Scientist: An aspartate sits on a helix of our target, a bacterial MbtH domain-containing protein, putting a negative charge beside a patch rich in tryptophans. The binder is a nanobody.

The target sequence is MSWGDETTVFDVVINHEEQYSIWPSYKPIPEGWRAVGRQGPKAECLAYIDEVWTDMRPLSLRRAMEAREAGGDAPAAQ

The starting nanobody is DVQLQESGGGLVQAGGSLRLSCAASGSISSFIILGWWRQAPGKEREFVARINILGSTTLADSVKGRFTISIDSAENTLALQMNRLKPEDTAVYYCFAAFLDTYWGQGTQVTVSS

Co-folded model of the target and the binder:
């Protein structure tokens, strides 16, 4: 897929797992994703993602790991 | 259908180097971010390095100055050059690629002996 030319405007989009992507602003955003409110050229959208998406673990995994830690030192197995 | 396959792992002495590669079944340019995570025994998977499709890189503090991430468009591969390896770098290394969804490889073992 071509990522458009240098004038293509993108939305930064996020899903319910707090994962980020970009999407052309002239197309409907795919099911399961929503705009975060940042829009612009591809380079600006990617720079924003680099800045904000620092813990790339899906949200559900993060919550599962926090629950194990809250229950004490989690075992290494299974 | 995206498939990622790591290679280049193995056993190396501390201070040595390894170069990991990740081959993709589809075009690597179809993704916005590619990178590497690792998991040591009994530990959580941790971020190592990523590169966006414009070439901007981010590395974990623990590997800055020792590891380099790159894309080889001609070979359609992602690479991780690992220099000055330490026993603490021992882990299974996973490549990932992201566009909307995130795809993971099966992992390659890196073992650094002291």

Numbering runs sequentially along each chain, with no antibody scheme. How do the two meet?

Colleague: All structures and outcomes here are computed, and none has been checked by experiment. That aspartate is target D50, and it takes hydrogen bonds from the binder's CDR2. CDR1 lies against target W3, L46 and W53, CDR3 reaches target S21, W23 and W33, and the framework covers target M56. Each round is compared with the incumbent, the best design so far.

Scientist: What happens with S30I+S56R?

Colleague: It ranks far worse, and no reliable pose emerges. Binder S30 in CDR1 only grazes target W3, whereas S56 in CDR2 hydrogen-bonds to target D50. Arginine might seem a natural partner for aspartate, but it may be too long here. The two replacements can't be judged separately.

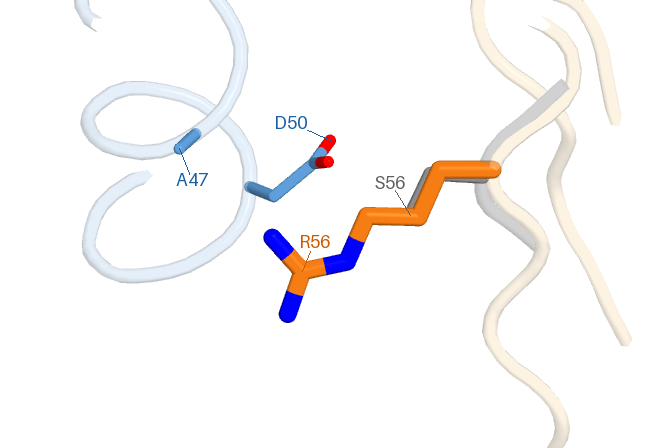
S56R near target A47 and D50, with the old side chain gray, the new one orange and target residues blue. Throughout, dashed lines are the polar contacts of just the one model drawn; only those that persist from model to model count as bonds in the text.

Scientist: And S29L, in CDR1?

Colleague: The ranking is about the same, so the incumbent stays. Binder S29 has a backbone hydrogen bond to target W3, while leucine merely brushes that residue. That bond seems to matter little.

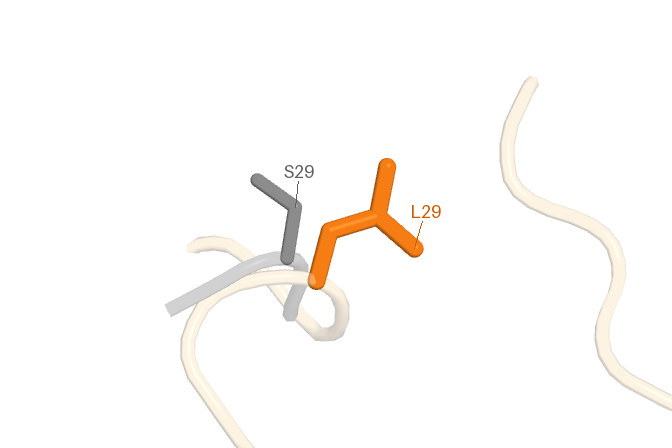
S29L, with no target residue near enough to be drawn.

Scientist: How does F99T fare?

Colleague: It is predicted to weaken binding. Binder F99 in CDR3 rests against target W3 and W23, and the small threonine loses that aromatic packing, which probably explains the drop. The backbone hydrogen bond to target S21 simply passes from binder L100 to position 99.

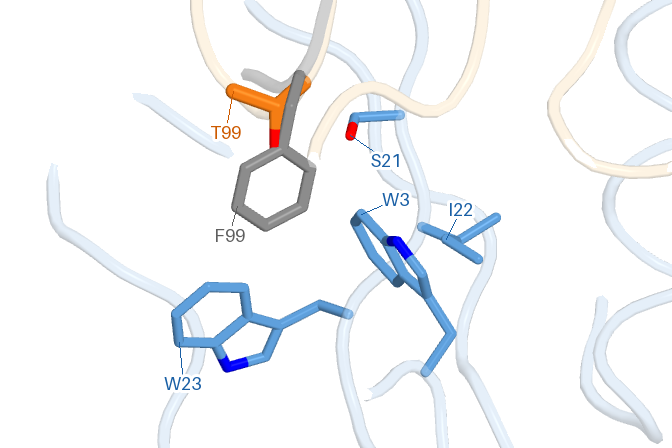
F99T with target W3, S21, I22 and W23.

Scientist: What about T58I+F96M?

Colleague: That ranks far better and becomes the incumbent. In CDR2, binder T58 has no consistent contact, but isoleucine packs against target D50. In CDR3, methionine lies on target M56 as the phenylalanine did. Binder S30 also gains a hydrogen bond to the backbone of target M1, while binder R50 loses its bond to the backbone of D50. Added packing or a more flexible fit on M56 could help, but the credit belongs to the pair.

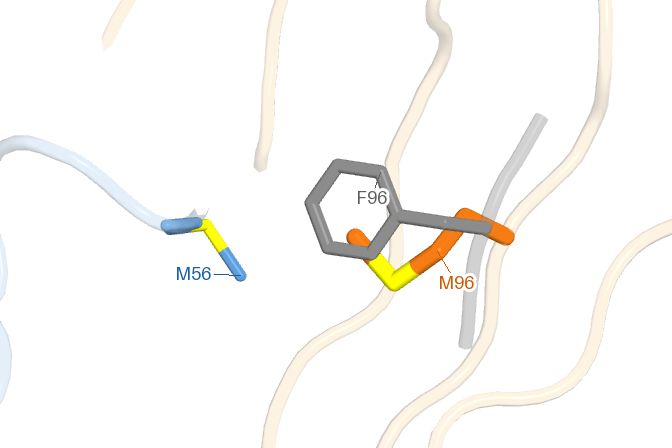
F96M beside target M56.

Scientist: What does I58D do to that design?

Colleague: Predicted binding weakens sharply. The packing on target D50 disappears, and binder R50 trades its salt bridge with D50 for a hydrogen bond to that residue's backbone. Binder S30 also lets go of target M1. A second carboxylate probably repels D50 and may compete for the arginine.

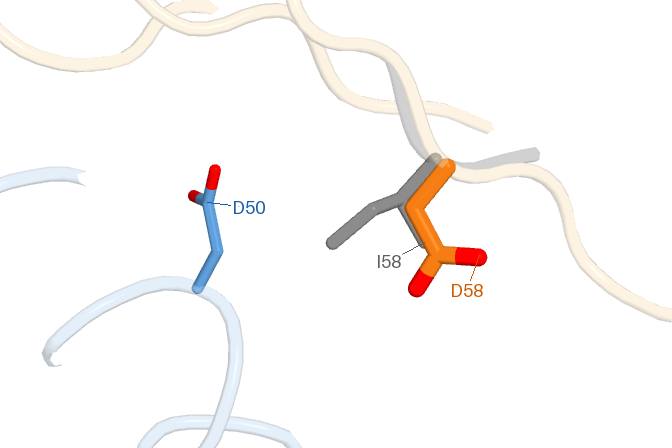
I58D beside target D50.

Scientist: And I33P, in CDR1?

Colleague: It ranks far worse, without a trustworthy pose. Binder I33 packs against target W53. Proline offers less hydrophobic reach, lacks a backbone NH and restricts the chain, so it may spoil both the contact and the loop's shape.

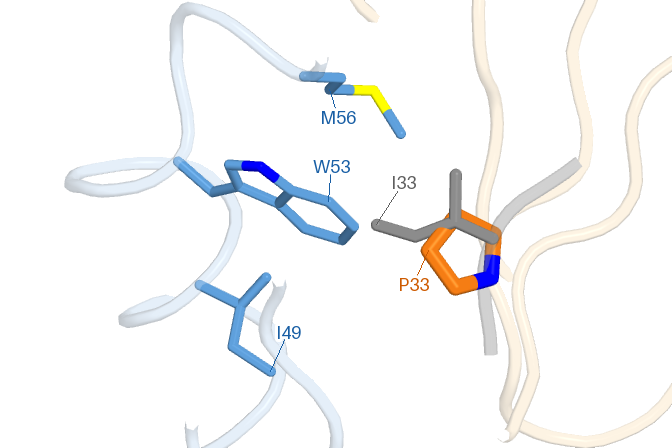
I33P laid onto the earlier design's pose, with target I49, W53 and M56.

Scientist: How does S29D compare?

Colleague: Worse than the incumbent. Here binder S29 lightly touches target M1 and W3. Aspartate keeps no regular contact, and the neighboring S30 loses its bond to M1. Since leucine was tolerated earlier, the charge may be the trouble, perhaps because the target's N-terminal stretch is acidic too.

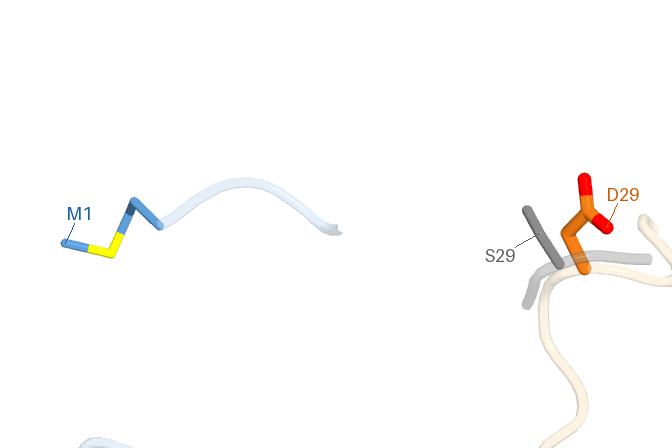
S29D near target M1.

Scientist: What comes of I32L?

Colleague: A large predicted loss of binding. Binder I32 in CDR1 nestles against target S21, I22 and L46. Leucine keeps these and adds target W3, but the hydrogen bonds from binder S30 to target M1 and binder L100 to target S21 vanish. Moving the side chain's branch point may nudge both loops out of place. Touching more of the target doesn't guarantee a better fit.

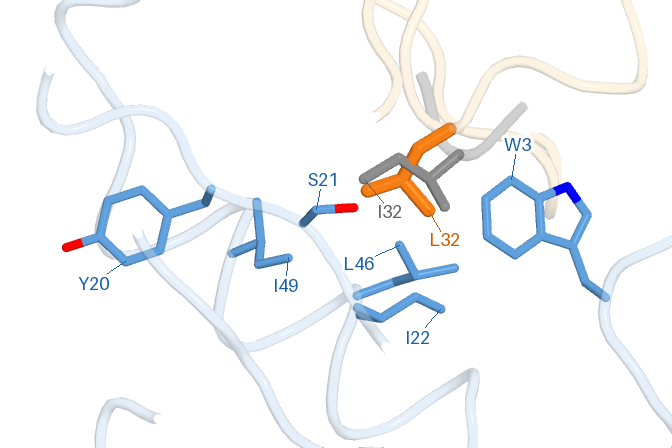
I32L among target W3, Y20, S21, I22, L46 and I49.

Scientist: What about T102P, in CDR3?

Colleague: It ranks worse. Binder T102 skims target Q19, and proline loses even that. The backbone bond to target S21 shifts from binder L100 to F99, binder S30 releases target M1, and framework F47 picks up target M56. Proline may constrain CDR3 awkwardly, though these mixed changes offer no clear cause.

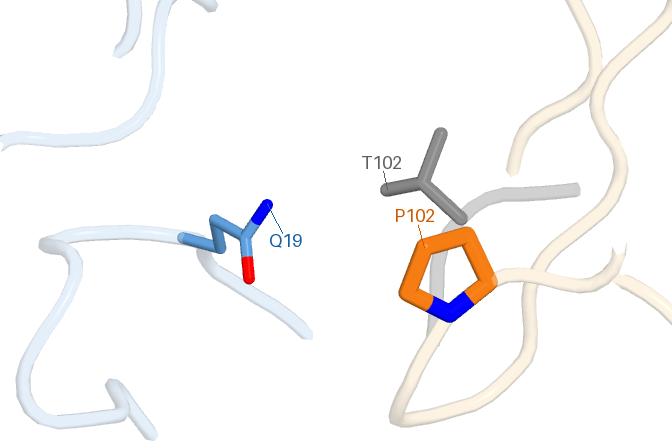
T102P near target Q19.

Scientist: And T102K?

Colleague: This is predicted to strengthen binding, and it is carried forward. Where threonine only skims target Q19, lysine reaches the backbone of target M56 and forms a hydrogen bond. That reach plausibly outweighs the loss of binder S30's bond to target M1 and binder L100's packing on target W23.

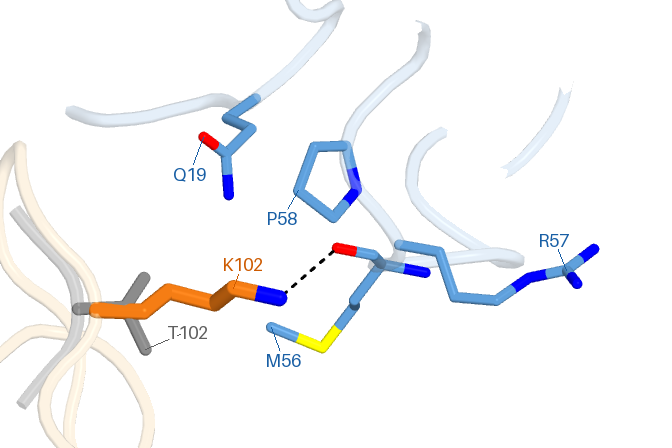
T102K with target Q19, M56, R57 and P58.

Scientist: How does I58L+K102R do?

Colleague: The pair ranks worse. Arginine keeps the bond to the backbone of target M56, but leucine loses the packing on target D50. Binder W37 gains contact with target R57, binder L100 regains target W23, and the bond to target S21 moves to binder F99. The lost packing is a reasonable suspect, although arginine's bulk could also contribute.

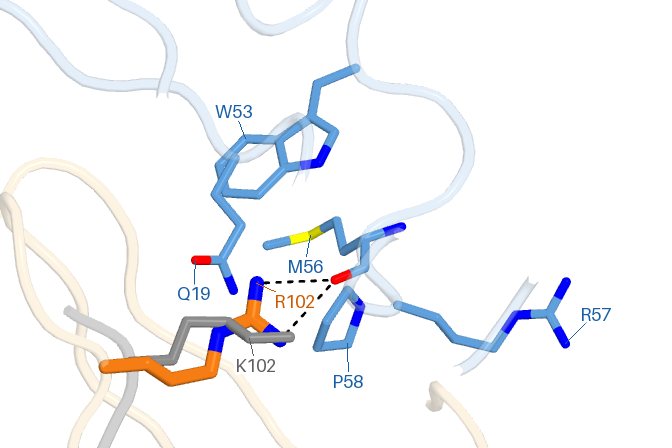
K102R with target Q19, W53, M56, R57 and P58.

Scientist: What is the result for S29L+S56I?

Colleague: Binding is predicted to be much weaker. Neither serine nor leucine at binder position 29 holds a contact here. At binder position 56, the hydrogen bond to target D50 gives way to a glancing touch, since isoleucine has no hydroxyl. S29L alone was neutral in the starting design, so S56I is the likelier cause.

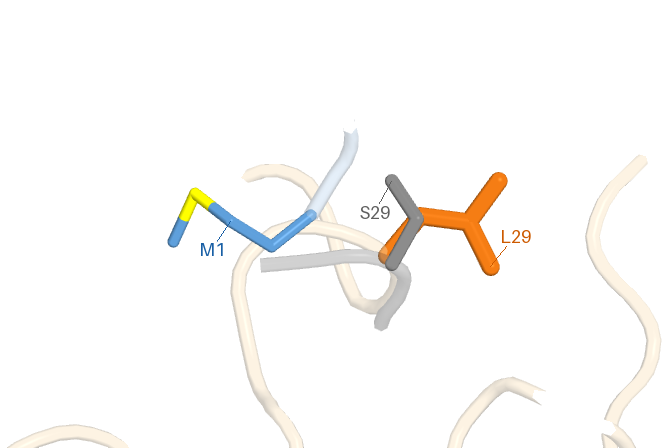
S29L near target M1.

Scientist: And N52D+F99L?

Colleague: Far worse, with no dependable placement on the target. In the incumbent, binder N52 in CDR2 hydrogen-bonds to target D50, and binder F99 lies against target M1 and W23. Aspartate replaces a hydrogen-bond donor with a like charge facing D50, while leucine removes an aromatic ring. Either could hurt.

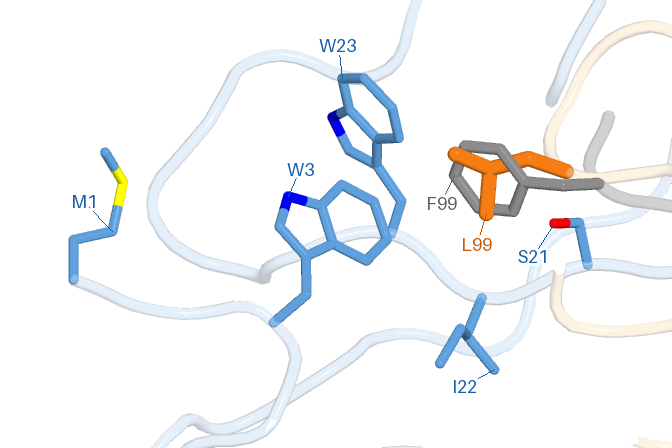
F99L with target M1, W3, S21, I22 and W23.

Scientist: What does N52L do by itself?

Colleague: It also ranks far worse. Leucine touches target D50 but can't hydrogen-bond to it, and the pose shifts. Binder I58 leaves D50, and binder E44 leaves target M65. New packing of binder F47 on target M56 and binder L100 on target W23 doesn't make up for it. The asparagine's amide appears to help position the whole nanobody.

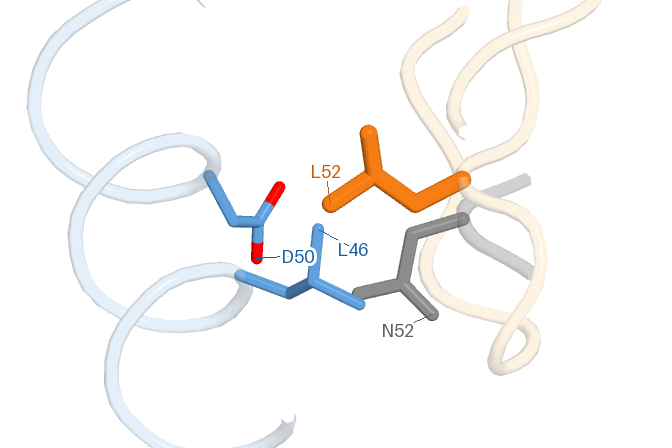
N52L beside target L46 and D50.

Scientist: How about N52D+F99Y?

Colleague: The ranking falls steeply, and the pose is unresolved. Tyrosine keeps an aromatic ring at the position facing target M1 and W23, while binder N52 again loses the amide that bonds to target D50. The shared N52D is the natural suspect in both pairs, but tyrosine's own effect remains unknown.

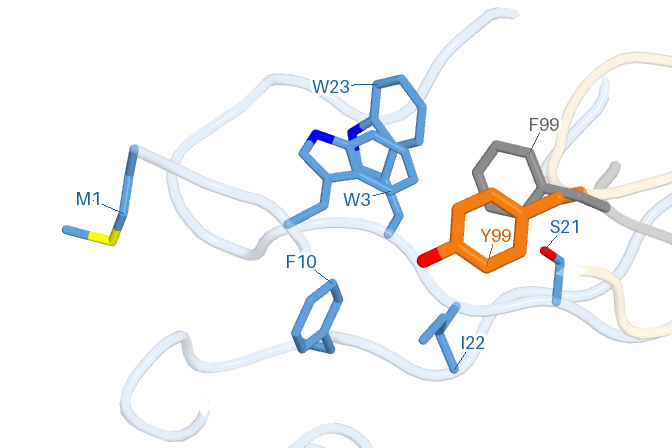
F99Y with target M1, W3, F10, S21, I22 and W23.

Scientist: What happens with A98T, in CDR3?

Colleague: It ranks better and takes over as incumbent. Binder A98 makes no lasting contact, while threonine just reaches target W53 and M56, perhaps filling a small gap. The backbone bond to target S21 moves from binder L100 to F99, but that also happens in lower-ranked variants, so it can't explain the gain by itself.

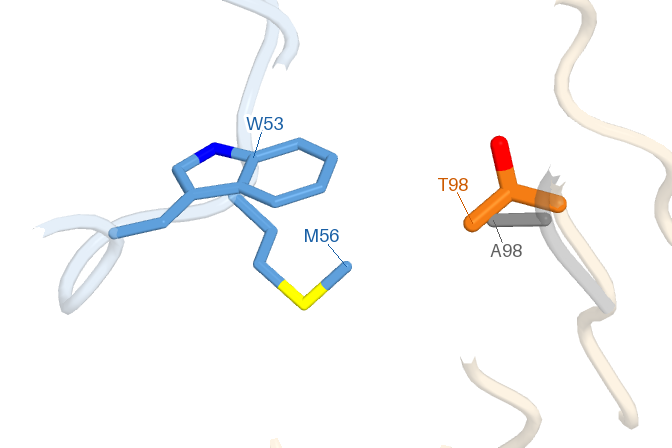
A98T beside target W53 and M56.

Scientist: And S30R+F99L?

Colleague: Weaker binding is predicted. Arginine at binder position 30 grazes target W3, just as serine does. Leucine at binder position 99 keeps the backbone bond to target S21 but gives up the packing on target M1, W3 and W23, while binder L100 gains target P30. As with F99T, losing the ring is the probable cost, though S30R may share the blame.

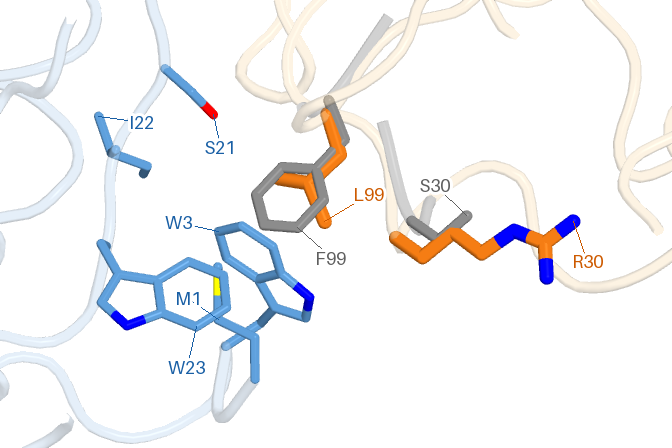
F99L and S30R with target M1, W3, S21, I22 and W23.

Scientist: Which design comes out best overall?

Colleague: The one carrying T58I+F96M+A98T+T102K. It ranks far better than the start, and its interface is predicted with confidence.

Its sequence is DVQLQESGGGLVQAGGSLRLSCAASGSISSFIILGWWRQAPGKEREFVARINILGSTILADSVKGRFTISIDSAENTLALQMNRLKPEDTAVYYCMATFLDKYWGQGTQVTVSS

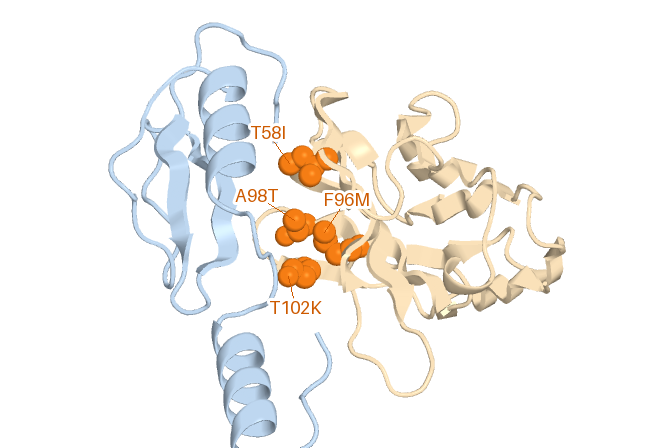
The whole final complex, target pale blue and binder pale orange, with side chains that differ from the start as orange spheres.

Scientist: So what does this target want from a binder?

Colleague: The predictions favor a close-fitting set of partners around target D50. Binder N52 and S56 supply small hydrogen-bond donors, R50 supplies a salt bridge, and I58 packs alongside. Designs with aspartate at binder position 52 or 58 rank far worse, as do those with a hydrophobic side chain at 52 or 56.

On the hydrophobic surface, they favor isoleucine at binder position 32 against target I22 and L46, isoleucine at 33 against target W53, and phenylalanine at 99 against target W3 and W23, with CDR3's backbone bonded to target S21. Near target M56, they favor a modest threonine at binder position 98 and a lysine at 102, which in the final model bonds to both the M56 backbone and target Q19. M96 is supported only together with I58.

They argue against proline at binder position 33 or 102, aspartate at 29, and losing the ring at 99. Even leucine for isoleucine deserves caution, since at binder position 32 shape appears to matter as much as hydrophobicity.